The target was a general stress protein with an FMN-binding split barrel domain, from a Halobacteriovoraceae bacterium.

Target sequence: MLNPAEHEKLWDMIKPLKYGMLTTIDQGRLRSRPMALTQSEFSGSIYFFTKDDTHKVEEINKEHHVGISFSSPGDHTYVSLSGDANLTNDRSLIEKFWSPALNAYFPEGKEDPHLALMKIDIKECEFWDSDRGTMSKLFEMAKAMSKGERAQMGERGRM

Starting minibinder sequence: GLTLEIDFDLGEGFSPEDIGNFLVAAALNFLSFVRDRPDRNDERIEEEAEEFFQRIAEFAADNPDAREFVGEIMREISALLS

Here is the predicted structure of the unmutated complex.
């Protein structure tokens, strides 16, 4: 599990890039496309808006493991994330993450009946430090993020 | 084996620099998936990787930082496939 400082470092690195490259698995084929970041902070999950009738949704429903990576060579920023993707139509989350800028991609707005929110629960994370002319690899995030419930309930088992 | 395909549905309006950045990011994902494969020595994985990285090298030709990083990714892939 990334600690709060690691969440902040990750978010500071990826937020300025505005897009992440989402890779899904379709019957042994890797399919990749840029996806726009919509959230203002990171606390273990990445959220993307999508429509529930697209190919990427079919792919995720069959294989939840996805990769989401960020790259800006000019800024020496390279981040590789992986985790499990699931869809939600939760109106409170949609309202929380919706912004007027998204009307460019979703002209029917947040009331579109096909609008869905993709939630990727991050299990692994790798950074390459953006030191000019030198690349260094930082450690990946532990899987304990999917165990947020465990941090609240599992404390009892640490006896 | 893996077959890599990139879809730029949101690619309209992206600069060549943006597309290059996306291709490098896709290479990171590819490395991650190769690491998770117990059968990573599949010849098709090697062929797809070679073709994909050739395309990235073309985008990175005039960007020294991108070339350096792509070289690092290629080295990591080669180590995993050996």

All structures and effects described here were predicted, and none rests on a binding measurement.

The first variant was Pro16Asp, in the binder's first helix, where the proline made no lasting contact with the target. It outperformed the starting design in silico and became the baseline. The aspartate made no lasting contact either, so the interface offered no explanation, although an acidic residue near the start of a helix can stabilize it.

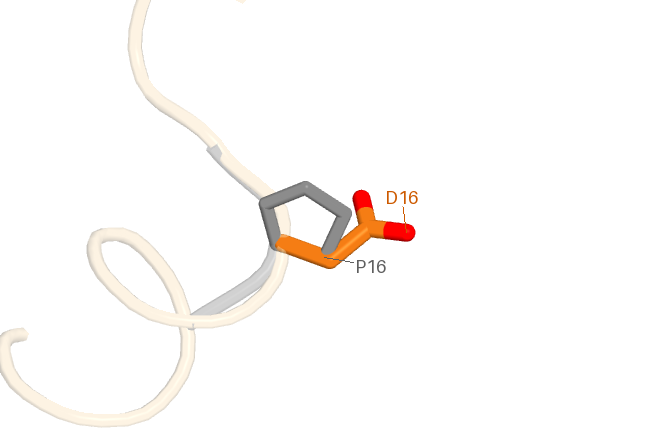
Pro16Asp, with no target residue near enough to draw; close-ups show the old side chain in gray, the new one in orange and target residues in blue. Throughout, dashed lines are the polar contacts of just the one model drawn; the text counts only contacts that most of the models share.

Glu12Ile changed a loop residue that only grazed target Tyr105. The modelled interface deteriorated sharply, and the substitution was dropped. The isoleucine did pack against Tyr105, while binder Glu72 lost its contact with target Trp128. These changes hardly accounted for so large a penalty; perhaps the loop was poorly suited to a hydrophobic, β-branched residue.

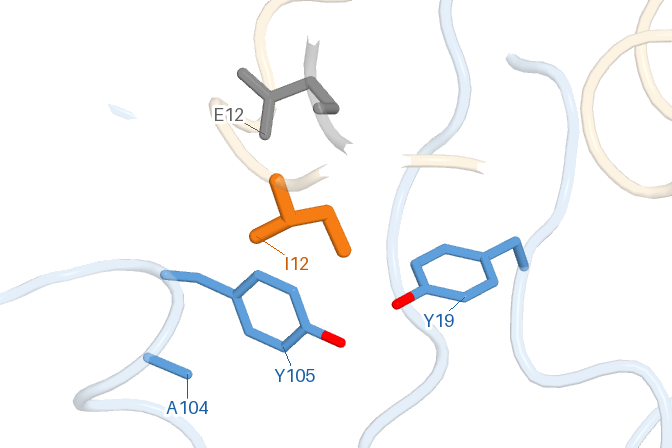
Glu12Ile with target Tyr19, Ala104 and Tyr105.

In the third helix, Ile73Leu replaced a side chain that brushed target Met135. The variant performed about as well as the baseline in silico and was not kept. Leucine made no steady contact, suggesting that the light touch on Met135 had contributed little.

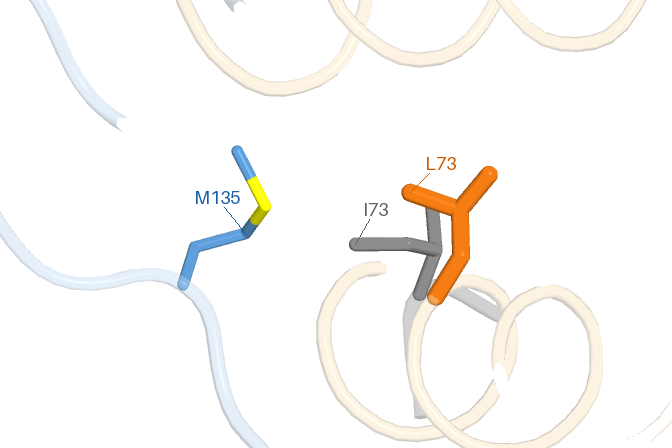
Ile73Leu with target Met135.

Phe33Tyr added a hydroxyl to a ring in the first helix that nestled among target Thr23, Ile25, Leu30, His65, Val66 and Gly67. The substitution was expected to hurt and was set aside. Tyrosine held on to only Ile25 and Leu30. The pocket probably had neither room nor a good partner for the hydroxyl, forcing the ring partly out.

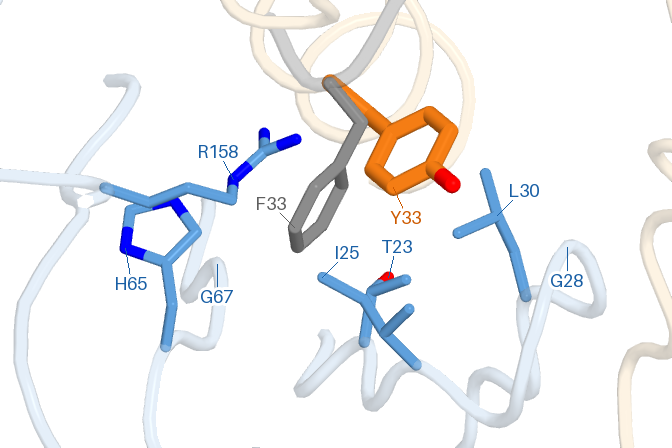
Phe33Tyr with target residues including Thr23, Ile25, Leu30, His65 and Gly67.

Ile6Phe + Phe14Tyr + Val24Ser altered three parts of the binder. Ile6, on the strand, lay against target Ser32; Phe14, in the loop, against Tyr19 and Pro34; and Val24, in the first helix, against Ser71 and Tyr78. The modelled interface improved, and all three substitutions joined Asp16 in the baseline. Phe6 reached target Met21 as well as Ser32, and neighbouring binder residues Asp7 and Phe8 now packed against target Arg33. Tyr14 merely skimmed Pro34, and Ser24 kept only Tyr78. A larger ring filling space beside Met21 was a plausible source of the gain, but no substitution could be credited individually.

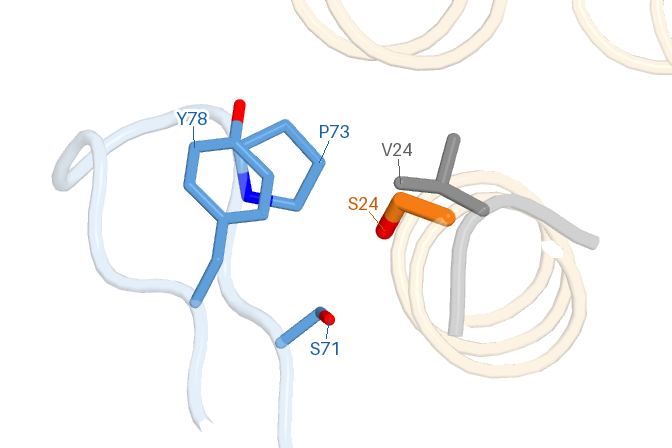
Val24Ser with target Ser71, Pro73 and Tyr78.

Asp7Glu lengthened the residue just past the strand, which formed a backbone hydrogen bond with target Ser32 and both packed against and made a salt bridge with Arg33. This variant underperformed badly in silico and was discarded. Glutamate preserved those interactions and reached target Arg31, but it also came close to target Glu59, and binder Phe8 lost its contact with Arg33. The extra methylene seemed to carry the carboxylate into range of a like charge, which the shorter aspartate avoided.

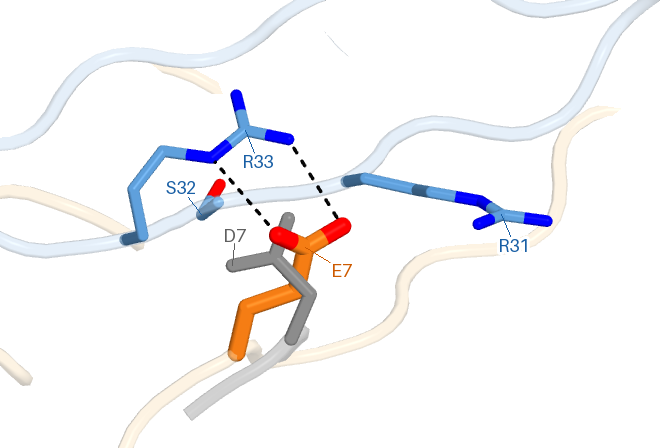
Asp7Glu with target Arg31, Ser32 and Arg33.

Asn29Asp put a charge on a first-helix residue that hydrogen-bonded to the backbone of target Met21 and to Thr23 and Ser69. It was expected to hurt severely, and the baseline stood. The variant could not be placed on the target with confidence, so it had no reliable contacts to inspect. Asparagine both donates and accepts hydrogen bonds, whereas aspartate only accepts them, and losing the donor while burying a charge was the likely problem.

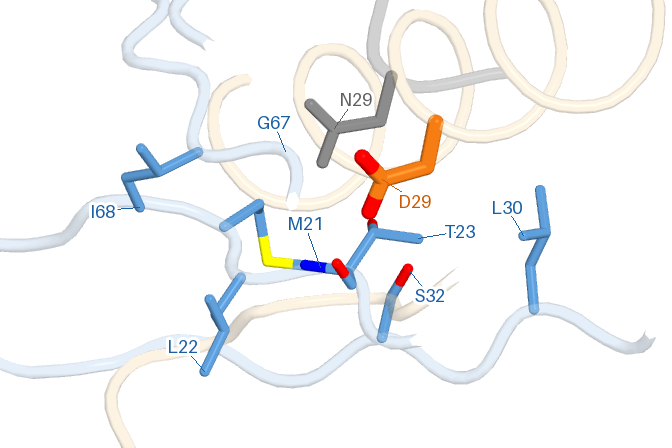
Asn29Asp, superimposed on the earlier design's pose, with target residues including Met21, Thr23, Gly67 and Ile68.

Near the start of the same helix, Asp18Glu extended a side chain that formed a salt bridge with target Lys18. The modelled interface deteriorated, so aspartate stayed. Glutamate lost the salt bridge and only grazed target Tyr19. Here too, side-chain length apparently mattered even when the charge was unchanged.

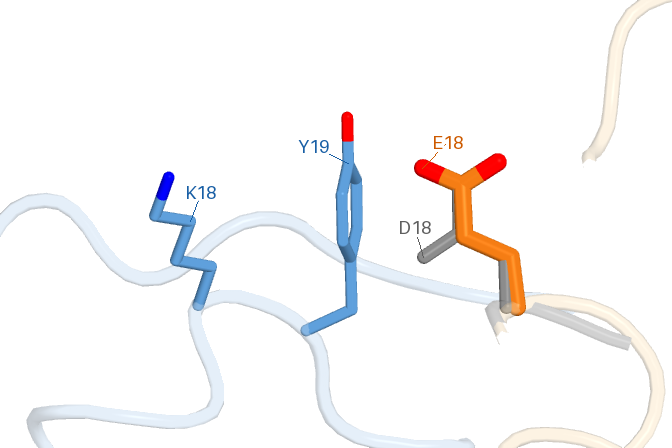
Asp18Glu with target Lys18 and Tyr19.

The next variant was Asp7Glu + Gly20Ala + Leu81Tyr. Asp7 paired with target Arg33, Gly20 in the first helix barely met target Pro73, and Leu81 in the third helix had no steady partner. In silico, the combination fell far below the baseline and was rejected. Ala20 and Tyr81 gained no contacts, while Glu7 again approached target Glu59. Given its effect alone, Asp7Glu was probably enough to explain the result.

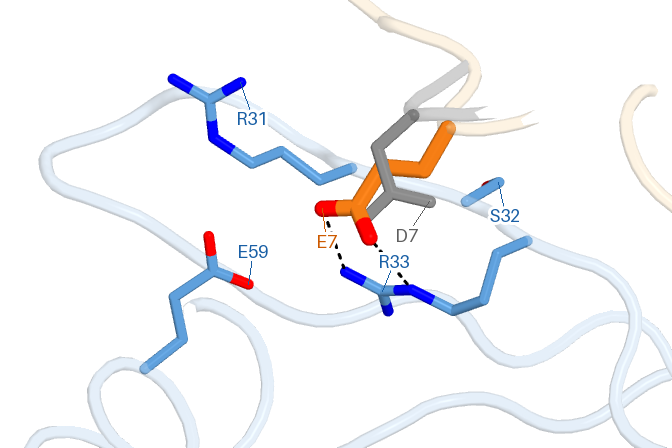
Asp7Glu with target Arg31, Ser32, Arg33 and Glu59.

Leu4Phe + Asp7Glu + Ser15Thr combined the same exchange beside target Arg33 with changes to Leu4, which rested on target Leu30 from the strand, and Ser15, a loop residue without a steady contact. It underperformed in silico and was not adopted. Phe4 reached target Ser32, which binder Phe6 lost, and Thr15 stayed clear of the target. Glu7 formed salt bridges with both Arg31 and Arg33 but remained near Glu59. The added salt bridge may have made the penalty milder than for Asp7Glu alone, though the substitutions could not be disentangled.

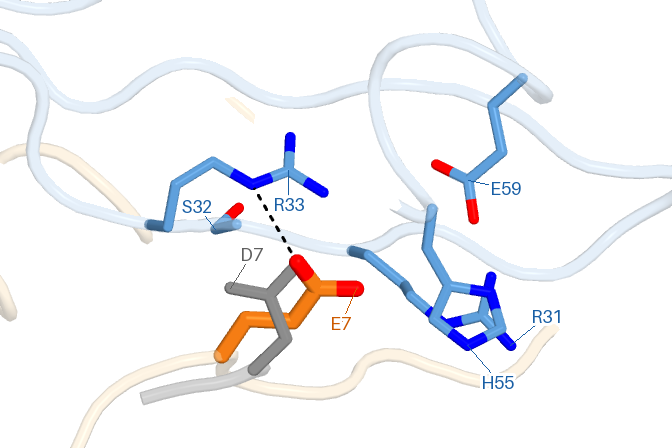
Asp7Glu with target Arg31, Ser32, Arg33, His55 and Glu59.

Asp7Glu + Ala25Gly + Asn29Ala paired the exchange at position 7 with two truncations in the first helix. Ala25 packed against target Met21 and Ser69 and made a backbone hydrogen bond to Ser71, while Asn29 bonded to Met21, Thr23 and Ser69. The modelled interface deteriorated greatly, and none of these was retained. The binder shifted on the target: Gly25 made a backbone hydrogen bond to Ser69, Ala29 merely packed against Thr23, and binder Phe6 left Met21 and Ser32. Losing the asparagine's hydrogen bonds plausibly contributed, but Glu7, still near target Glu59, confounded that reading.

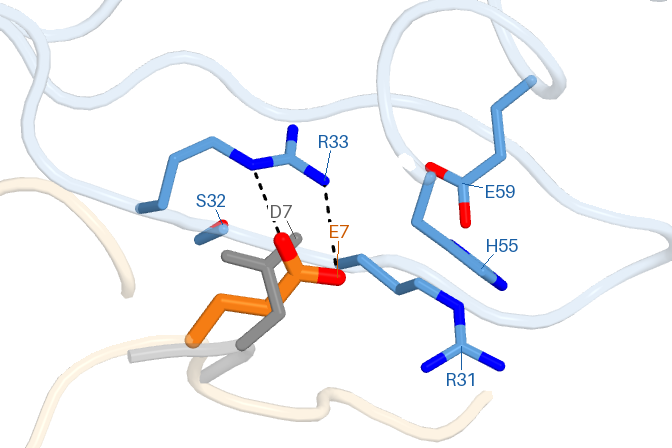
Asp7Glu with the target's Arg31, Ser32, Arg33, His55 and Glu59.

Phe33Tyr was then tried on the current baseline, where the phenylalanine still filled the pocket running from target Thr23 to Gly67. This time it was expected to hurt greatly, and phenylalanine remained. Tyrosine again kept only Ile25 and Leu30, and binder Asp36 lost its hydrogen bond to target His65. The same retreat in two backgrounds strengthened the inference that the pocket could not accommodate the hydroxyl.

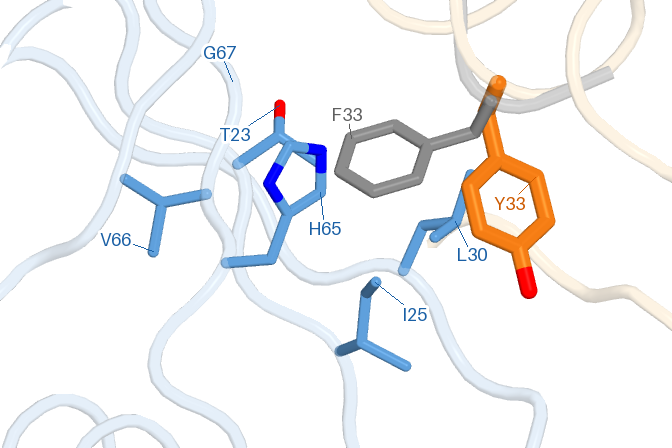
Phe33Tyr with target Thr23, Ile25, Leu30, His65, Val66 and Gly67.

On its own, Ala25Gly removed the methyl group that lay against target Met21 and Ser69. The modelled interface was essentially as good as before, and the baseline was left alone. Glycine gave up that packing and made its backbone hydrogen bond to Ser69 instead of Ser71. The methyl appeared dispensable, which pointed to Asp7Glu, Asn29Ala or both as the cause of the earlier triple variant's decline.

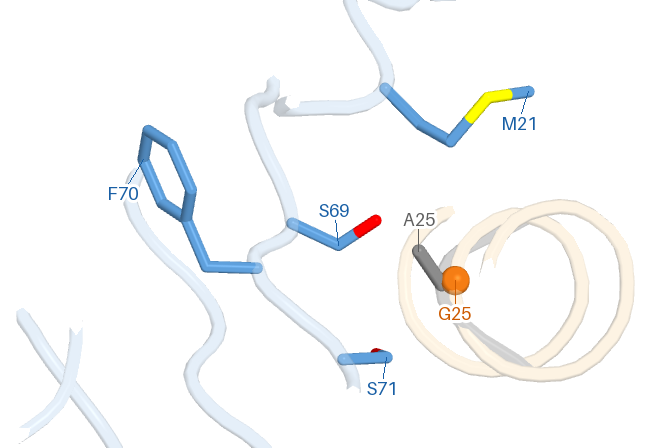
Ala25Gly with target Met21, Ser69, Phe70 and Ser71.

Leu4Phe, also taken singly, enlarged the strand residue resting on target Leu30. The variant underperformed in silico and went no further. As before, Phe4 added a contact with target Ser32 while binder Phe6 lost its own. The two rings, on the same face of the strand, may have competed for space.

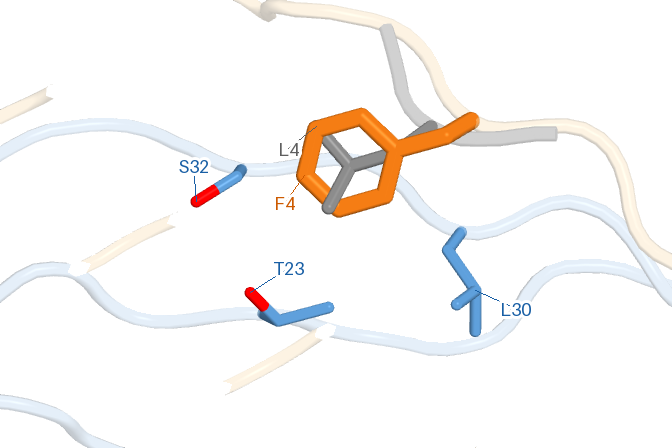
Leu4Phe with target Thr23, Leu30 and Ser32.

Asp7Glu + Glu12Ile + Ile73Leu brought together three previously tested substitutions. In this baseline Asp7 paired with target Arg33, Glu12 had no steady partner, and Ile73 grazed target Trp128. The set was expected to hurt substantially and was abandoned. The binder moved, with its Leu28 losing target Val79 and Ser80 and its Phe33 losing His65. Glu7 sat near target Glu59, and neither Ile12 nor Leu73 made a lasting contact. Both Asp7Glu and Glu12Ile had been costly alone, so either could have been responsible.

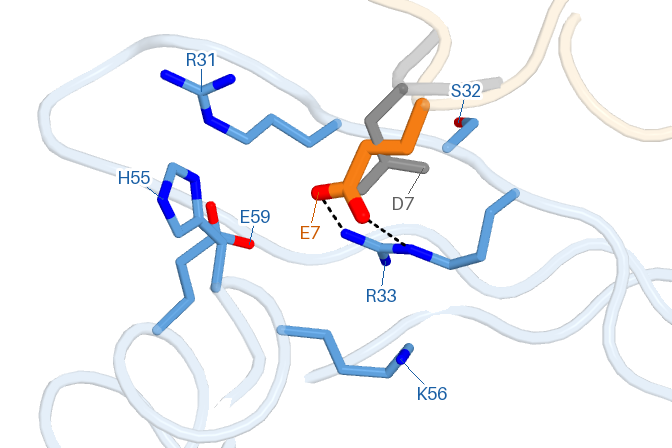
Asp7Glu with target Arg31, Ser32, Arg33, His55, Lys56 and Glu59.

Phe22Ala + Leu28Ile + Glu76His involved two helices. In the first, Phe22 covered target Tyr19, Met21 and Pro34, and Leu28 lay across Ser69, Tyr78, Val79, Ser80 and Met135; in the third, Glu76 hydrogen-bonded to target Thr134. The variant underperformed by a wide margin in silico and was rejected. No trustworthy binding arrangement emerged. Removing a large ring and introducing β-branching could both have disrupted the helix's packing, but the blame could not be apportioned.

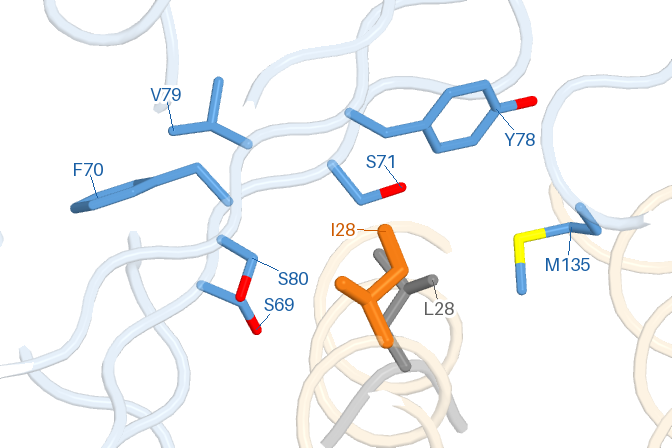
Leu28Ile with target residues including Ser69, Tyr78, Val79, Ser80 and Met135.

Leu2Met + Phe8Tyr + Asn29His changed Leu2, which touched target Leu30 near the binder's N-terminus; Phe8, which packed from the loop against Met21, Ser32, Arg33 and Pro34; and Asn29, hydrogen-bonded to Met21, Thr23 and Ser69. The modelled interface deteriorated markedly, and the baseline was retained. The binder sat differently, with Met2 only brushing target Gly28 and Tyr8 making no steady contact. His29 packed against Thr23, Gly67 and Ser69 but hydrogen-bonded only to Thr23. Lost aromatic packing and a weakened polar network were both plausible causes.

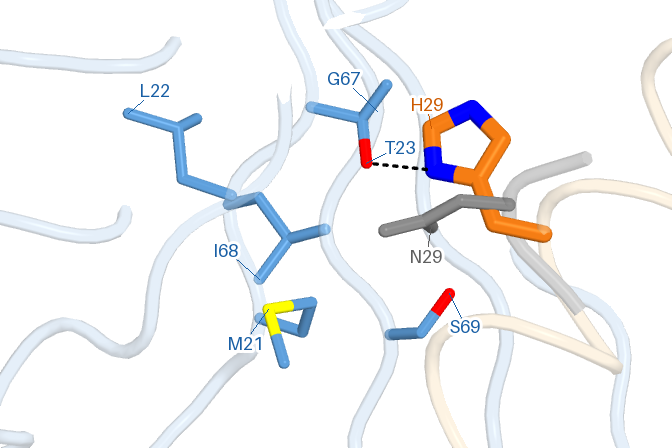
Asn29His with target Met21, Leu22, Thr23, Gly67, Ile68 and Ser69.

The best design overall was therefore Ile6Phe + Phe14Tyr + Pro16Asp + Val24Ser. It far outperformed the starting design in silico, and its interface was predicted with confidence.

Final sequence: GLTLEFDFDLGEGYSDEDIGNFLSAAALNFLSFVRDRPDRNDERIEEEAEEFFQRIAEFAADNPDAREFVGEIMREISALLS

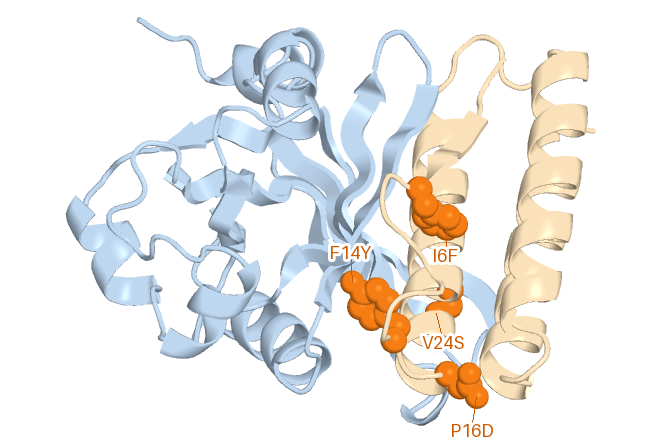
The final complex, with the target in pale blue, the binder in pale orange and the side chains that differ from the start as orange spheres.

The predictions favored a binder that paired its strand, through residues 3, 5 and 7, with the backbone of target Leu30 and Ser32, and laid its first helix across the neighbouring surface. That helix did best with an uncharged asparagine at 29, bonding to target Met21, Thr23 and Ser69, and a phenylalanine at 33 in the pocket by Ile25, Leu30 and His65. Binder Phe6, Phe8 and Phe22 gathered around target Met21, and Leu28 lay against Tyr78 and Met135, although none of these was tested alone. Short acidic side chains were preferred at 7 and 18, opposite target Arg33 and Lys18, and aspartate was favored over proline at 16. Position 25 tolerated alanine or glycine, and 73 either isoleucine or leucine. The predictions argued against glutamate at 7 or 18, aspartate at 29, tyrosine at 33, isoleucine at 12 and a second aromatic ring at 4 beside Phe6.